Designing a minibinder against an 8-oxo-dGTP diphosphatase

A phenylalanine sat on a beta strand of the target, its aromatic ring flanked by an arginine two positions away on either side. The target was the 8-oxo-dGTP diphosphatase of Desulfuromonas thiophila, and the binder was a helical miniprotein of 73 residues.

Target sequence: MREPLAQTTVRPARQVSAAILLRDNQLLLARRLPRQGLGGYWELPGGKCETGETPAACLRRELAEELCISARIGACFSRTFHRYPRGLICTHSLFVASYHGQLLLREHDQLAWVAIPRLLDYRLTAANVPIVQRLQAWWRQSG

Starting binder: MSLKEKILEILKKKKETKSMDFNEEEMSLLEQLAQELSDKSFKIFDKFQMAIIEKKKKEFFESLEKLFEELKK

Modelled complex:
Amino acid sequence: MREPLAQTTVRPARQVSAAILLRDNQLLLARRLPRQGLGGYWELPGGKCETGETPAACLRRELAEELCISARIGACFSRTFHRYPRGLICTHSLFVASYHGQLLLREHDQLAWVAIPRLLDYRLTAANVPIVQRLQAWWRQSG
Amino acid sequence: MSLKEKILEILKKKKETKSMDFNEEEMSLLEQLAQELSDKSFKIFDKFQMAIIEKKKKEFFESLEKLFEELKK
């Protein structure tokens, strides 16, 4: 028995990237497919980072896979932690500075451009609620 | 030095400097803390995190004090 790791039941936070893709005063949201976990909930496009992948590289890859766009990733907006029964998620919310291509649904069933003040009218995943709240606060201070 | 002790020193510095800003090393330690907290203690951490996210300075220092006391137990 040589596993000091067994004594540490610590589970590294799952790293996730999420897109802050703004157009005018609207944020892009995507609705999860009905048969997925949290089906019917709205979320920021993005996904789990692969081993060794930076959050920006992750988001670029996920946007290509999910929405068929080639994106230039900008600054980090926020890093938030959300506890689920089986672990912790660390979400890196990153601005999308620009993109090329037409938005096509590959892994969601609906897209919506949502005015910033109305974001909480949507049934968001629990992990995304604090991100949206911070974005609303940021937007009020900018305006 | 233990994780708890490192976090307590960070929180003390934020209170003394009245800063809500966390650098990458400090965020890494907060991530480690979040991984180890019980569900009850995480609720305290979550209020602290929300105050930072919403940039609500009064709530930040109130929640910082609660997190500090929780970690000292």

All structures and effects on binding described here were computed, and none was measured.

The starting binder laid its second and third helices across that phenylalanine, Phe81, and the target's flanking Arg79 and Arg83. Each trial edited the best binder so far, called the parent, and was compared with it.

Trial 1 combined Glu31Trp, Phe42Trp and Glu54Gln, and was predicted to diminish binding. In the parent, Glu31 hydrogen-bonded to target Gln15 and lay against Phe81, while binder Phe42 rested on target Phe81, Arg83 and Leu88. Binder Glu54 only grazed target Gln133. The variant could not be placed reliably on the target, and no single edit could be blamed.

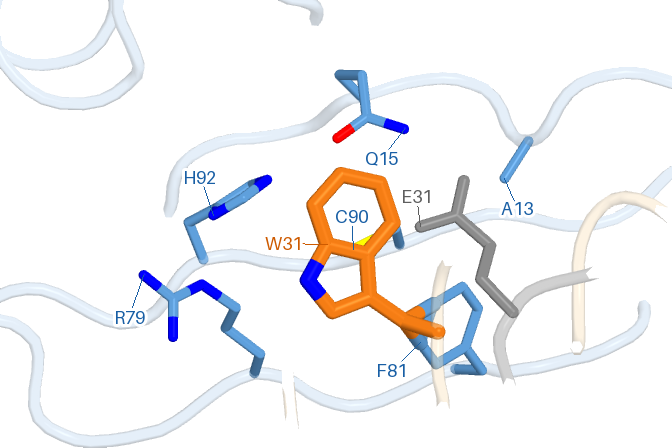
Glu31Trp, with the old side chain in gray, the new one in orange, and target Ala13, Gln15, Arg79, Phe81, Cys90 and His92 in blue. Only one of the repeated predictions is pictured each time, with dashes for its possible hydrogen bonds; some don't hold up in repeat predictions, and the text doesn't count them.

Met27Gly, Asp39Trp and Gln49Met gave a predicted loss in trial 2. Binder Met27 had covered target Arg79 and Phe81, Asp39 had formed a salt bridge with target Arg83, and Gln49 had hydrogen-bonded to the target backbone at Phe81. The replacements were poorly equipped for those jobs, so any of them may have contributed.

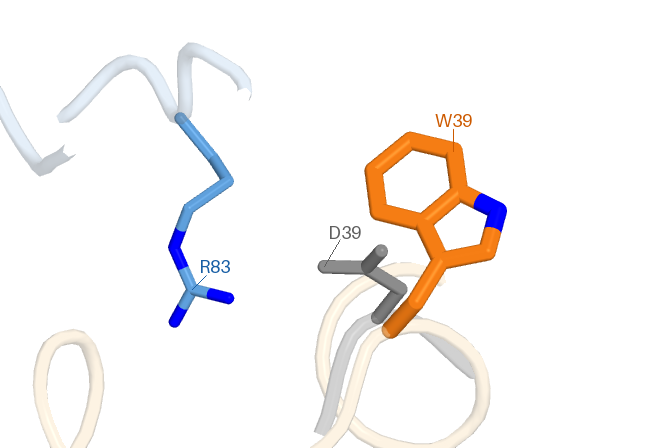
Asp39Trp beside target Arg83, overlaid on the parent's pose.

Trial 3 made one edit, Ala34Arg, which was predicted to destabilize the complex. The binder's alanine had a backbone hydrogen bond to target Arg83. Arginine could in principle keep that bond, but its long, positive side chain probably crowded the site or repelled the target's arginine.

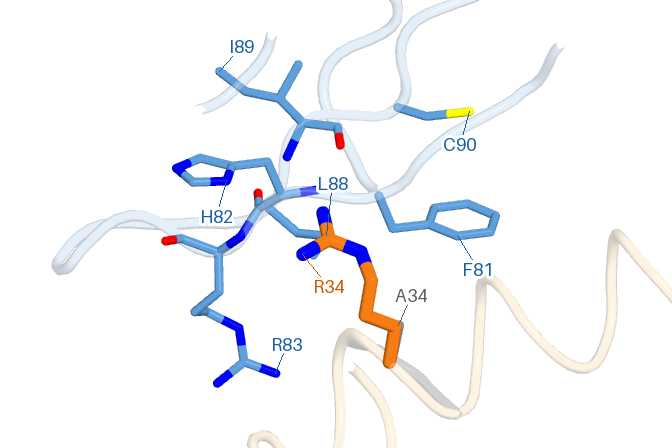
Ala34Arg on the parent's pose, among target Phe81, His82, Arg83, Leu88, Ile89 and Cys90.

In trial 4, Phe45Met, Asp46Pro and Gln49Phe were predicted to be harmful. All the original residues touched target Phe81, though binder Asp46 did so only lightly. Phenylalanine could not supply the glutamine's hydrogen bond to the target backbone, and proline, which lacks a backbone amide hydrogen, may have disrupted the third helix.

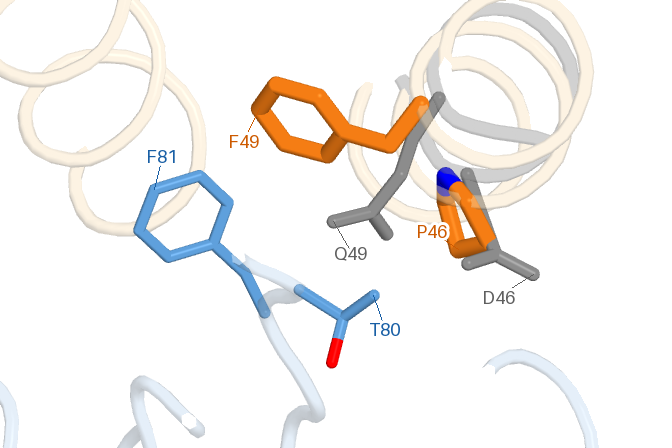
Gln49Phe and Asp46Pro on the parent's pose, with target Thr80 and Phe81.

Trial 5 combined Ser38Asp, Phe42Trp and Glu54Gln, and was predicted to boost binding greatly. Binder Trp42 kept the phenylalanine's contacts with target Phe81, Arg83 and Leu88, and also reached His82. Binder positions 38 and 54 still only brushed the target, so the broader ring was a plausible cause, although it was not tested alone. The same edits at 42 and 54 had appeared in trial 1, suggesting that their company mattered. This variant became the parent.

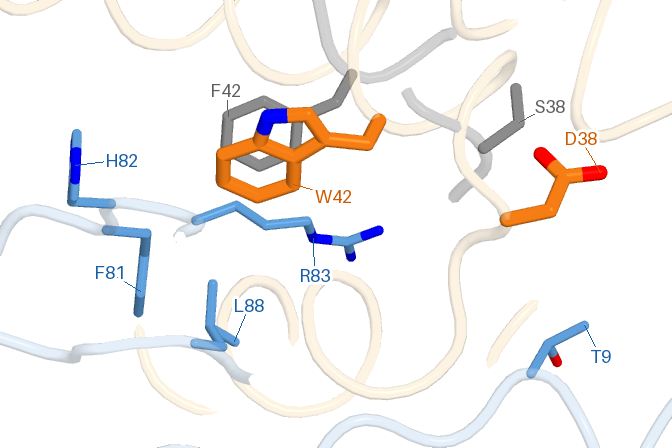
Phe42Trp and Ser38Asp with target Thr9, Phe81, His82, Arg83 and Leu88.

Asp38Met, Asp39Asn and Met50Pro brought a large predicted loss in trial 6. The parent's Asp39 now formed salt bridges with target Arg11 and Arg83, which neutral asparagine could not reproduce. Proline also replaced a methionine resting on target Pro130, so lost charge, lost packing and a strained helix were all possible causes.

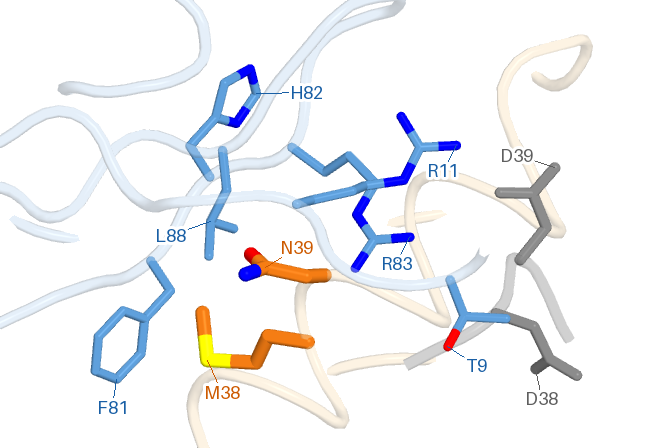
Asp39Asn and Asp38Met on the parent's pose, with target Thr9, Arg11, Phe81, His82, Arg83 and Leu88.

Trial 7, with Glu31Lys, Glu36Lys and Gln54His, was predicted to diminish binding sharply. In this parent, Glu31 paired with target Arg79 and touched Cys90 as well as Gln15 and Phe81. Lysine may have turned that attraction into repulsion, although the more peripheral edits could have contributed too.

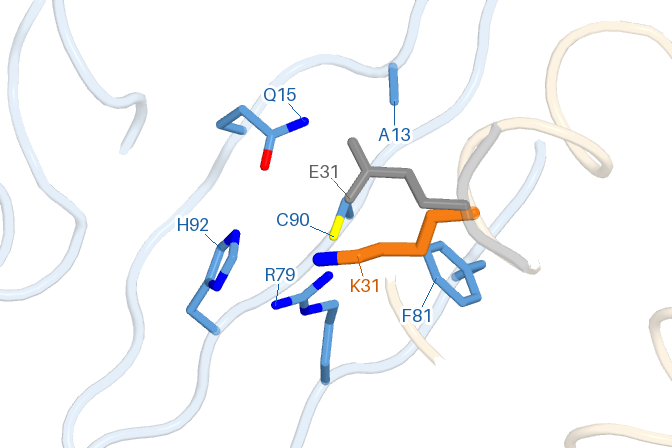
Glu31Lys on the parent's pose, facing target Ala13, Gln15, Arg79, Phe81, Cys90 and His92.

Gln35Phe, alone in trial 8, was predicted to be very harmful. Binder Gln35 had nestled against target Arg11, Pro12 and Ala13, with a hydrogen bond joining its backbone to that of Arg11. A rigid ring perhaps prevented so close an approach.

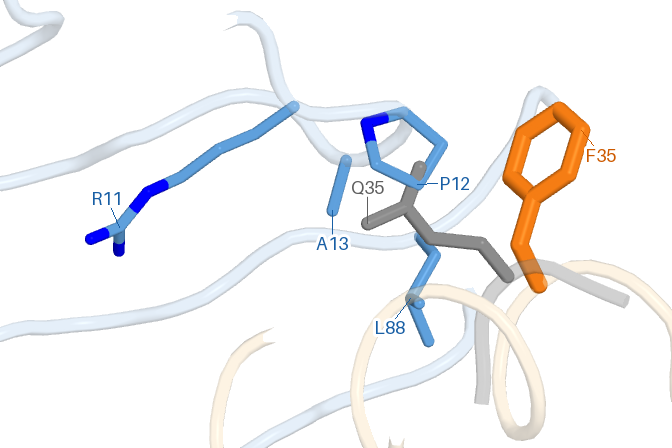
Gln35Phe beside target Arg11, Pro12, Ala13 and Leu88.

Trial 9 introduced Glu31Ile, Gln35Val and Met50Val, for a large predicted loss. Isoleucine could not keep the glutamate's polar bonds to target Gln15 and Arg79, and the valines had less reach toward target Pro12 and Pro130. These side chains also branch close to the backbone, which may have weakened the helices.

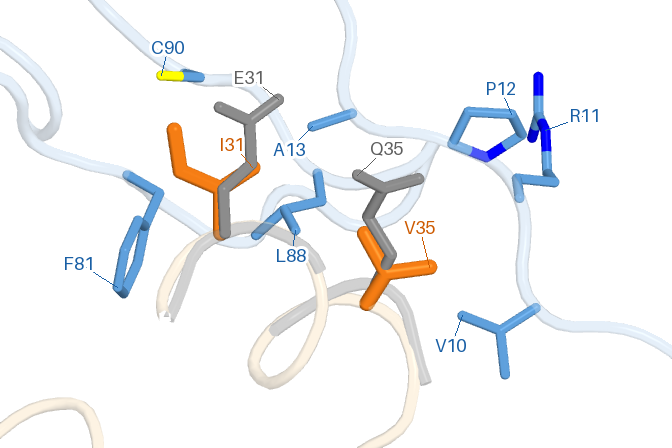
Gln35Val and Glu31Ile with target Val10, Arg11, Pro12, Ala13, Phe81, Leu88 and Cys90.

In trial 10, Gln35Lys, Asp39His and Phe45Tyr were predicted to destabilize the complex severely. They placed a positive charge near target Arg11, removed the acid that paired with Arg11 and Arg83, and added a hydroxyl near target Phe81. A poorer charge match was a reasonable explanation, but the edits were not separated.

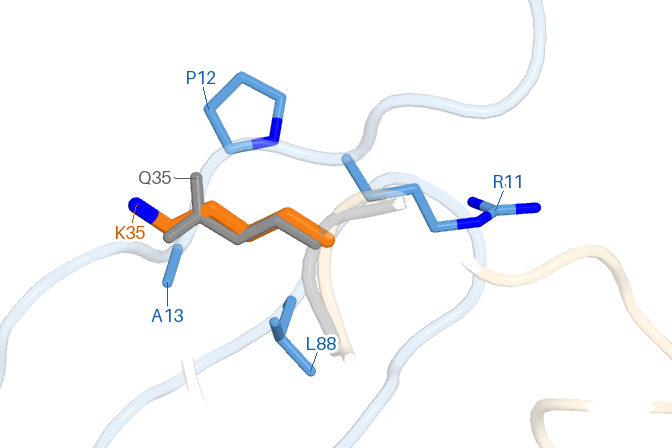
Gln35Lys on the parent's pose, near target Arg11, Pro12, Ala13 and Leu88.

Met27Asp, in trial 11, produced a large predicted loss. The binder's methionine had lain across target Arg79 and Phe81. An acid might seem a natural partner for arginine, but this spot apparently needed a longer, nonpolar side chain to cover the ring and the arginine's hydrocarbon stem.

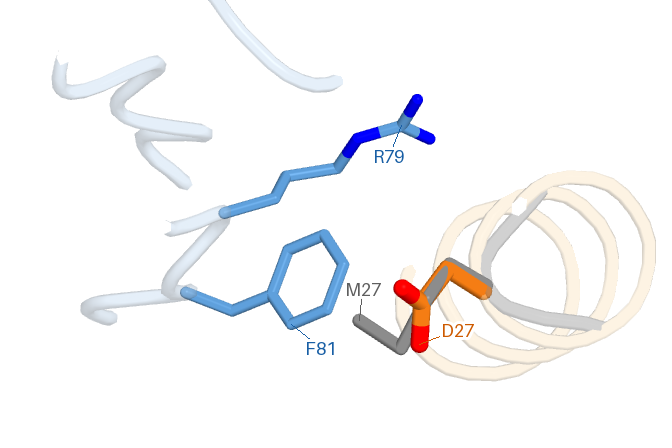
Met27Asp on the parent's pose, next to target Arg79 and Phe81.

Trial 12 made one edit, Ser28Asn, which was predicted to stabilize the complex. Serine had scarcely reached target Arg79, whereas the longer asparagine hydrogen-bonded to it. Binder Glu24 lost its salt bridge to the same arginine, but the exchange appeared worthwhile. Asn28 was carried into the new parent.

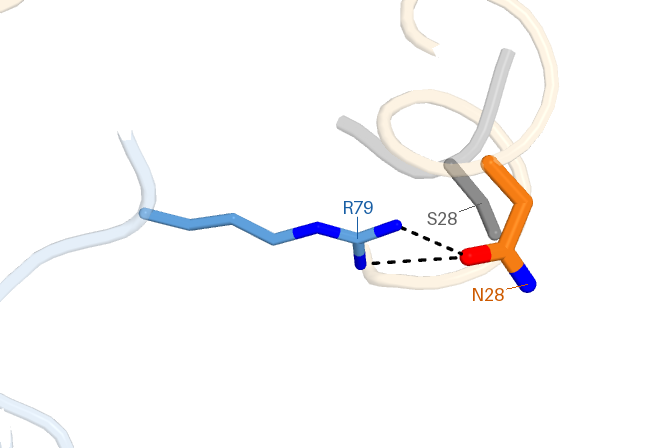
Ser28Asn beside target Arg79.

Glu31Trp returned on its own in trial 13 and was predicted to diminish binding greatly. The parent's glutamate lay against target Ala13, Phe81 and Cys90 while bonding to Gln15 and Arg79. The variant had no dependable placement, and in this background the ring seemingly failed to compensate for those polar bonds.

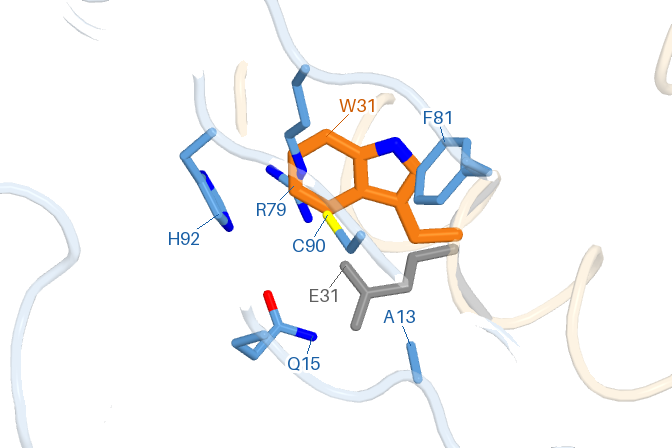
Glu31Trp on the parent's pose, among target Ala13, Gln15, Arg79, Phe81, Cys90 and His92.

Trial 14 tried Glu31Val, with a large predicted loss. Valine likewise could not bond to target Gln15 or Arg79, and it offered little surface in exchange. Simply making this position nonpolar was evidently not enough.

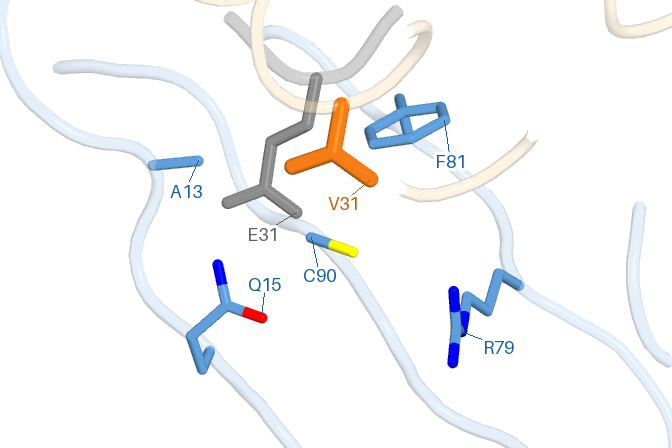
Glu31Val with target Ala13, Gln15, Arg79, Phe81 and Cys90.

In trial 15, Glu31Ile, Gln35Glu and Lys55Gln were predicted to be very harmful. Replacing binder Lys55 removed a positive charge close to target Arg134. Any relief was presumably outweighed by losing the polar bonds of binder Glu31, by putting a charge against target Pro12 and Ala13, or both.

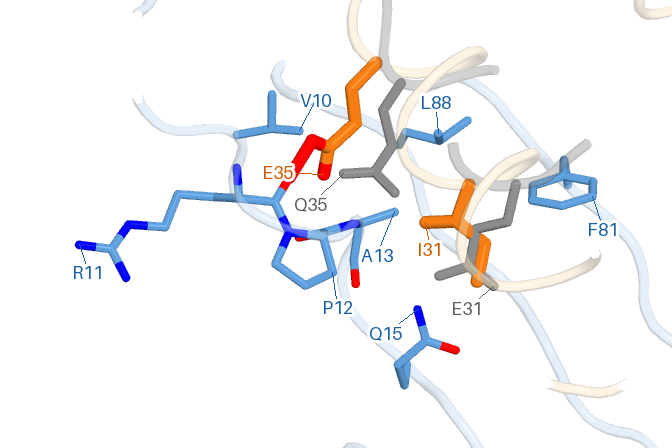
Gln35Glu and Glu31Ile with target Val10, Arg11, Pro12, Ala13, Gln15, Phe81 and Leu88.

Trial 16 combined Glu31Trp, Ile52Ser and Lys57Pro, for a predicted gain. Binder Trp31 gave up the bonds to target Gln15 and Arg79, kept contact with Ala13, Phe81 and Cys90, and extended to Leu88 and Ile89. Binder Leu30 now met target Phe81, while binder Gln35 lost its packing against target Arg11 and Pro12.

The wider nonpolar contact may have helped, yet the same tryptophan had fared badly alone, so one or both companion edits apparently mattered. Binder Ile52 had only skimmed target Arg134, and neither Ser52 nor either residue at 57 touched the target consistently. The contacts therefore did not explain the reversal. All three edits passed into the parent.

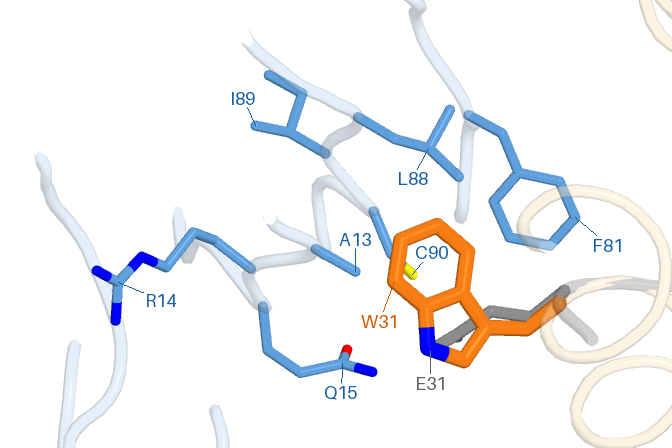
Glu31Trp among target Ala13, Arg14, Gln15, Phe81, Leu88, Ile89 and Cys90.

Met27Asn, Ala34Asn and Gln35Glu were predicted to destabilize the complex strongly in trial 17. As in trial 11, a short polar residue replaced the methionine over target Arg79 and Phe81. Extra bulk near target Arg83 may also have hurt, as may a charge where binder Gln35 now rested on target Ala13 and Leu88.

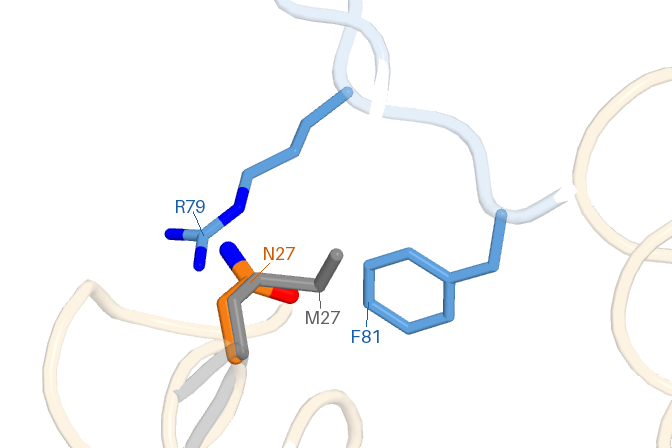
Met27Asn on the parent's pose, beside target Arg79 and Phe81.

Trial 18 introduced Leu30Asp, Ala34Gly and Leu37Ala, and the predicted loss was large. Aspartate put a charge where leucine had touched target Phe81. Binder Ala34 and Leu37 had held target Arg83 through their backbones, and trimming their side chains may have loosened that arrangement.

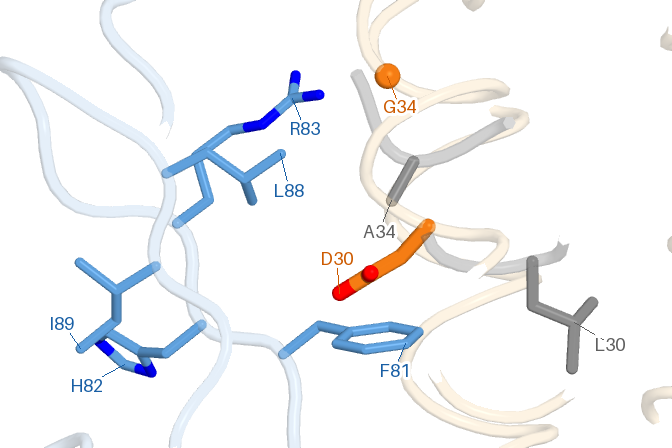
Leu30Asp and Ala34Gly on the parent's pose, with target Phe81, His82, Arg83, Leu88 and Ile89.

In trial 19, Met27Tyr, Leu30Met and Leu37Tyr were predicted to diminish binding steeply. The first two edits reshaped the packing around target Phe81, and the third enlarged a loop residue whose backbone bonded to target Arg83. The tyrosines may have been too bulky, but without a trustworthy model of the complex the cause stayed uncertain.

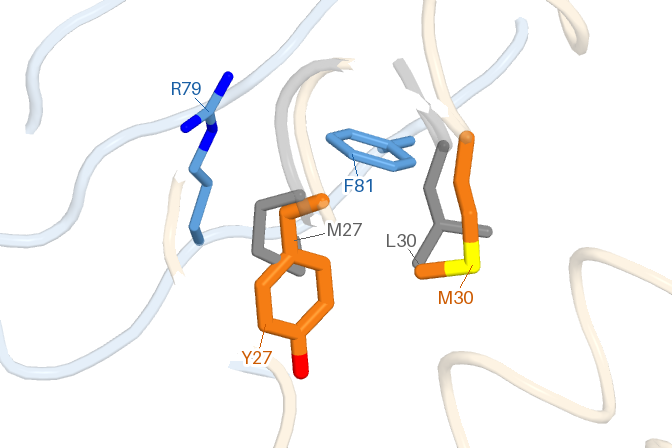
Met27Tyr and Leu30Met on the parent's pose, with target Arg79 and Phe81.

The best design was the one from trial 16, which had a confidently modelled interface and a large predicted gain over the start. It carried Ser28Asn, Glu31Trp, Ser38Asp, Phe42Trp, Ile52Ser, Glu54Gln and Lys57Pro.

Final binder: MSLKEKILEILKKKKETKSMDFNEEEMNLLWQLAQELDDKSWKIFDKFQMASIQKKPKEFFESLEKLFEELKK

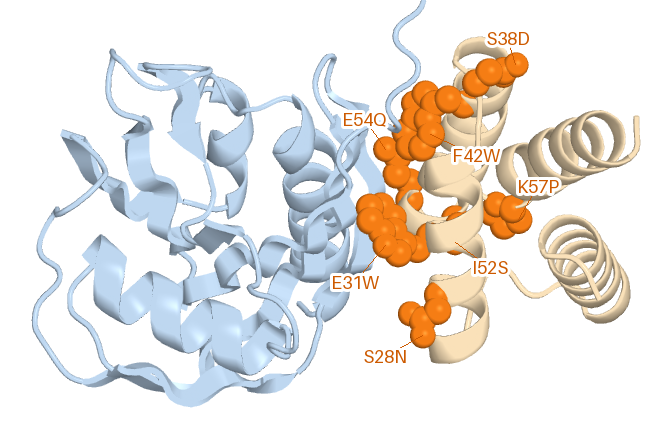
The whole final complex, with the target in pale blue, the binder in pale orange and the side chains that differ from the start as orange spheres.

Overall, the predictions favored a binder that surrounded target Phe81 with nonpolar and aromatic side chains, here Met27, Leu30, Trp31, Trp42 and Phe45. Position 31 depended on context: tryptophan was favored only alongside Ser52 and Pro57, and otherwise the designs that kept glutamate did better. Further packing came from binder Gln35 against target Ala13 and Leu88, binder Met50 against target Pro130, and binder Ile53 against target Thr80 and Arg134.

Around that core, the favored design gave the target's polar groups suitable partners. It offered an acid at 39 for target Arg11 and Arg83, backbone hydrogen bonds from 34 and 37 for Arg83, and an asparagine at 28 for Arg79. Its glutamines at 49 and 54 bonded to the target's Phe81 backbone and Gln133, respectively.

The clearest things to avoid, each predicted to be harmful alone, were aspartate at binder position 27, valine at 31, arginine at 34 and phenylalanine at 35. Less directly, the combined edits argued against removing the acid at 39, placing lysines near the target's arginines, and putting prolines within the third helix.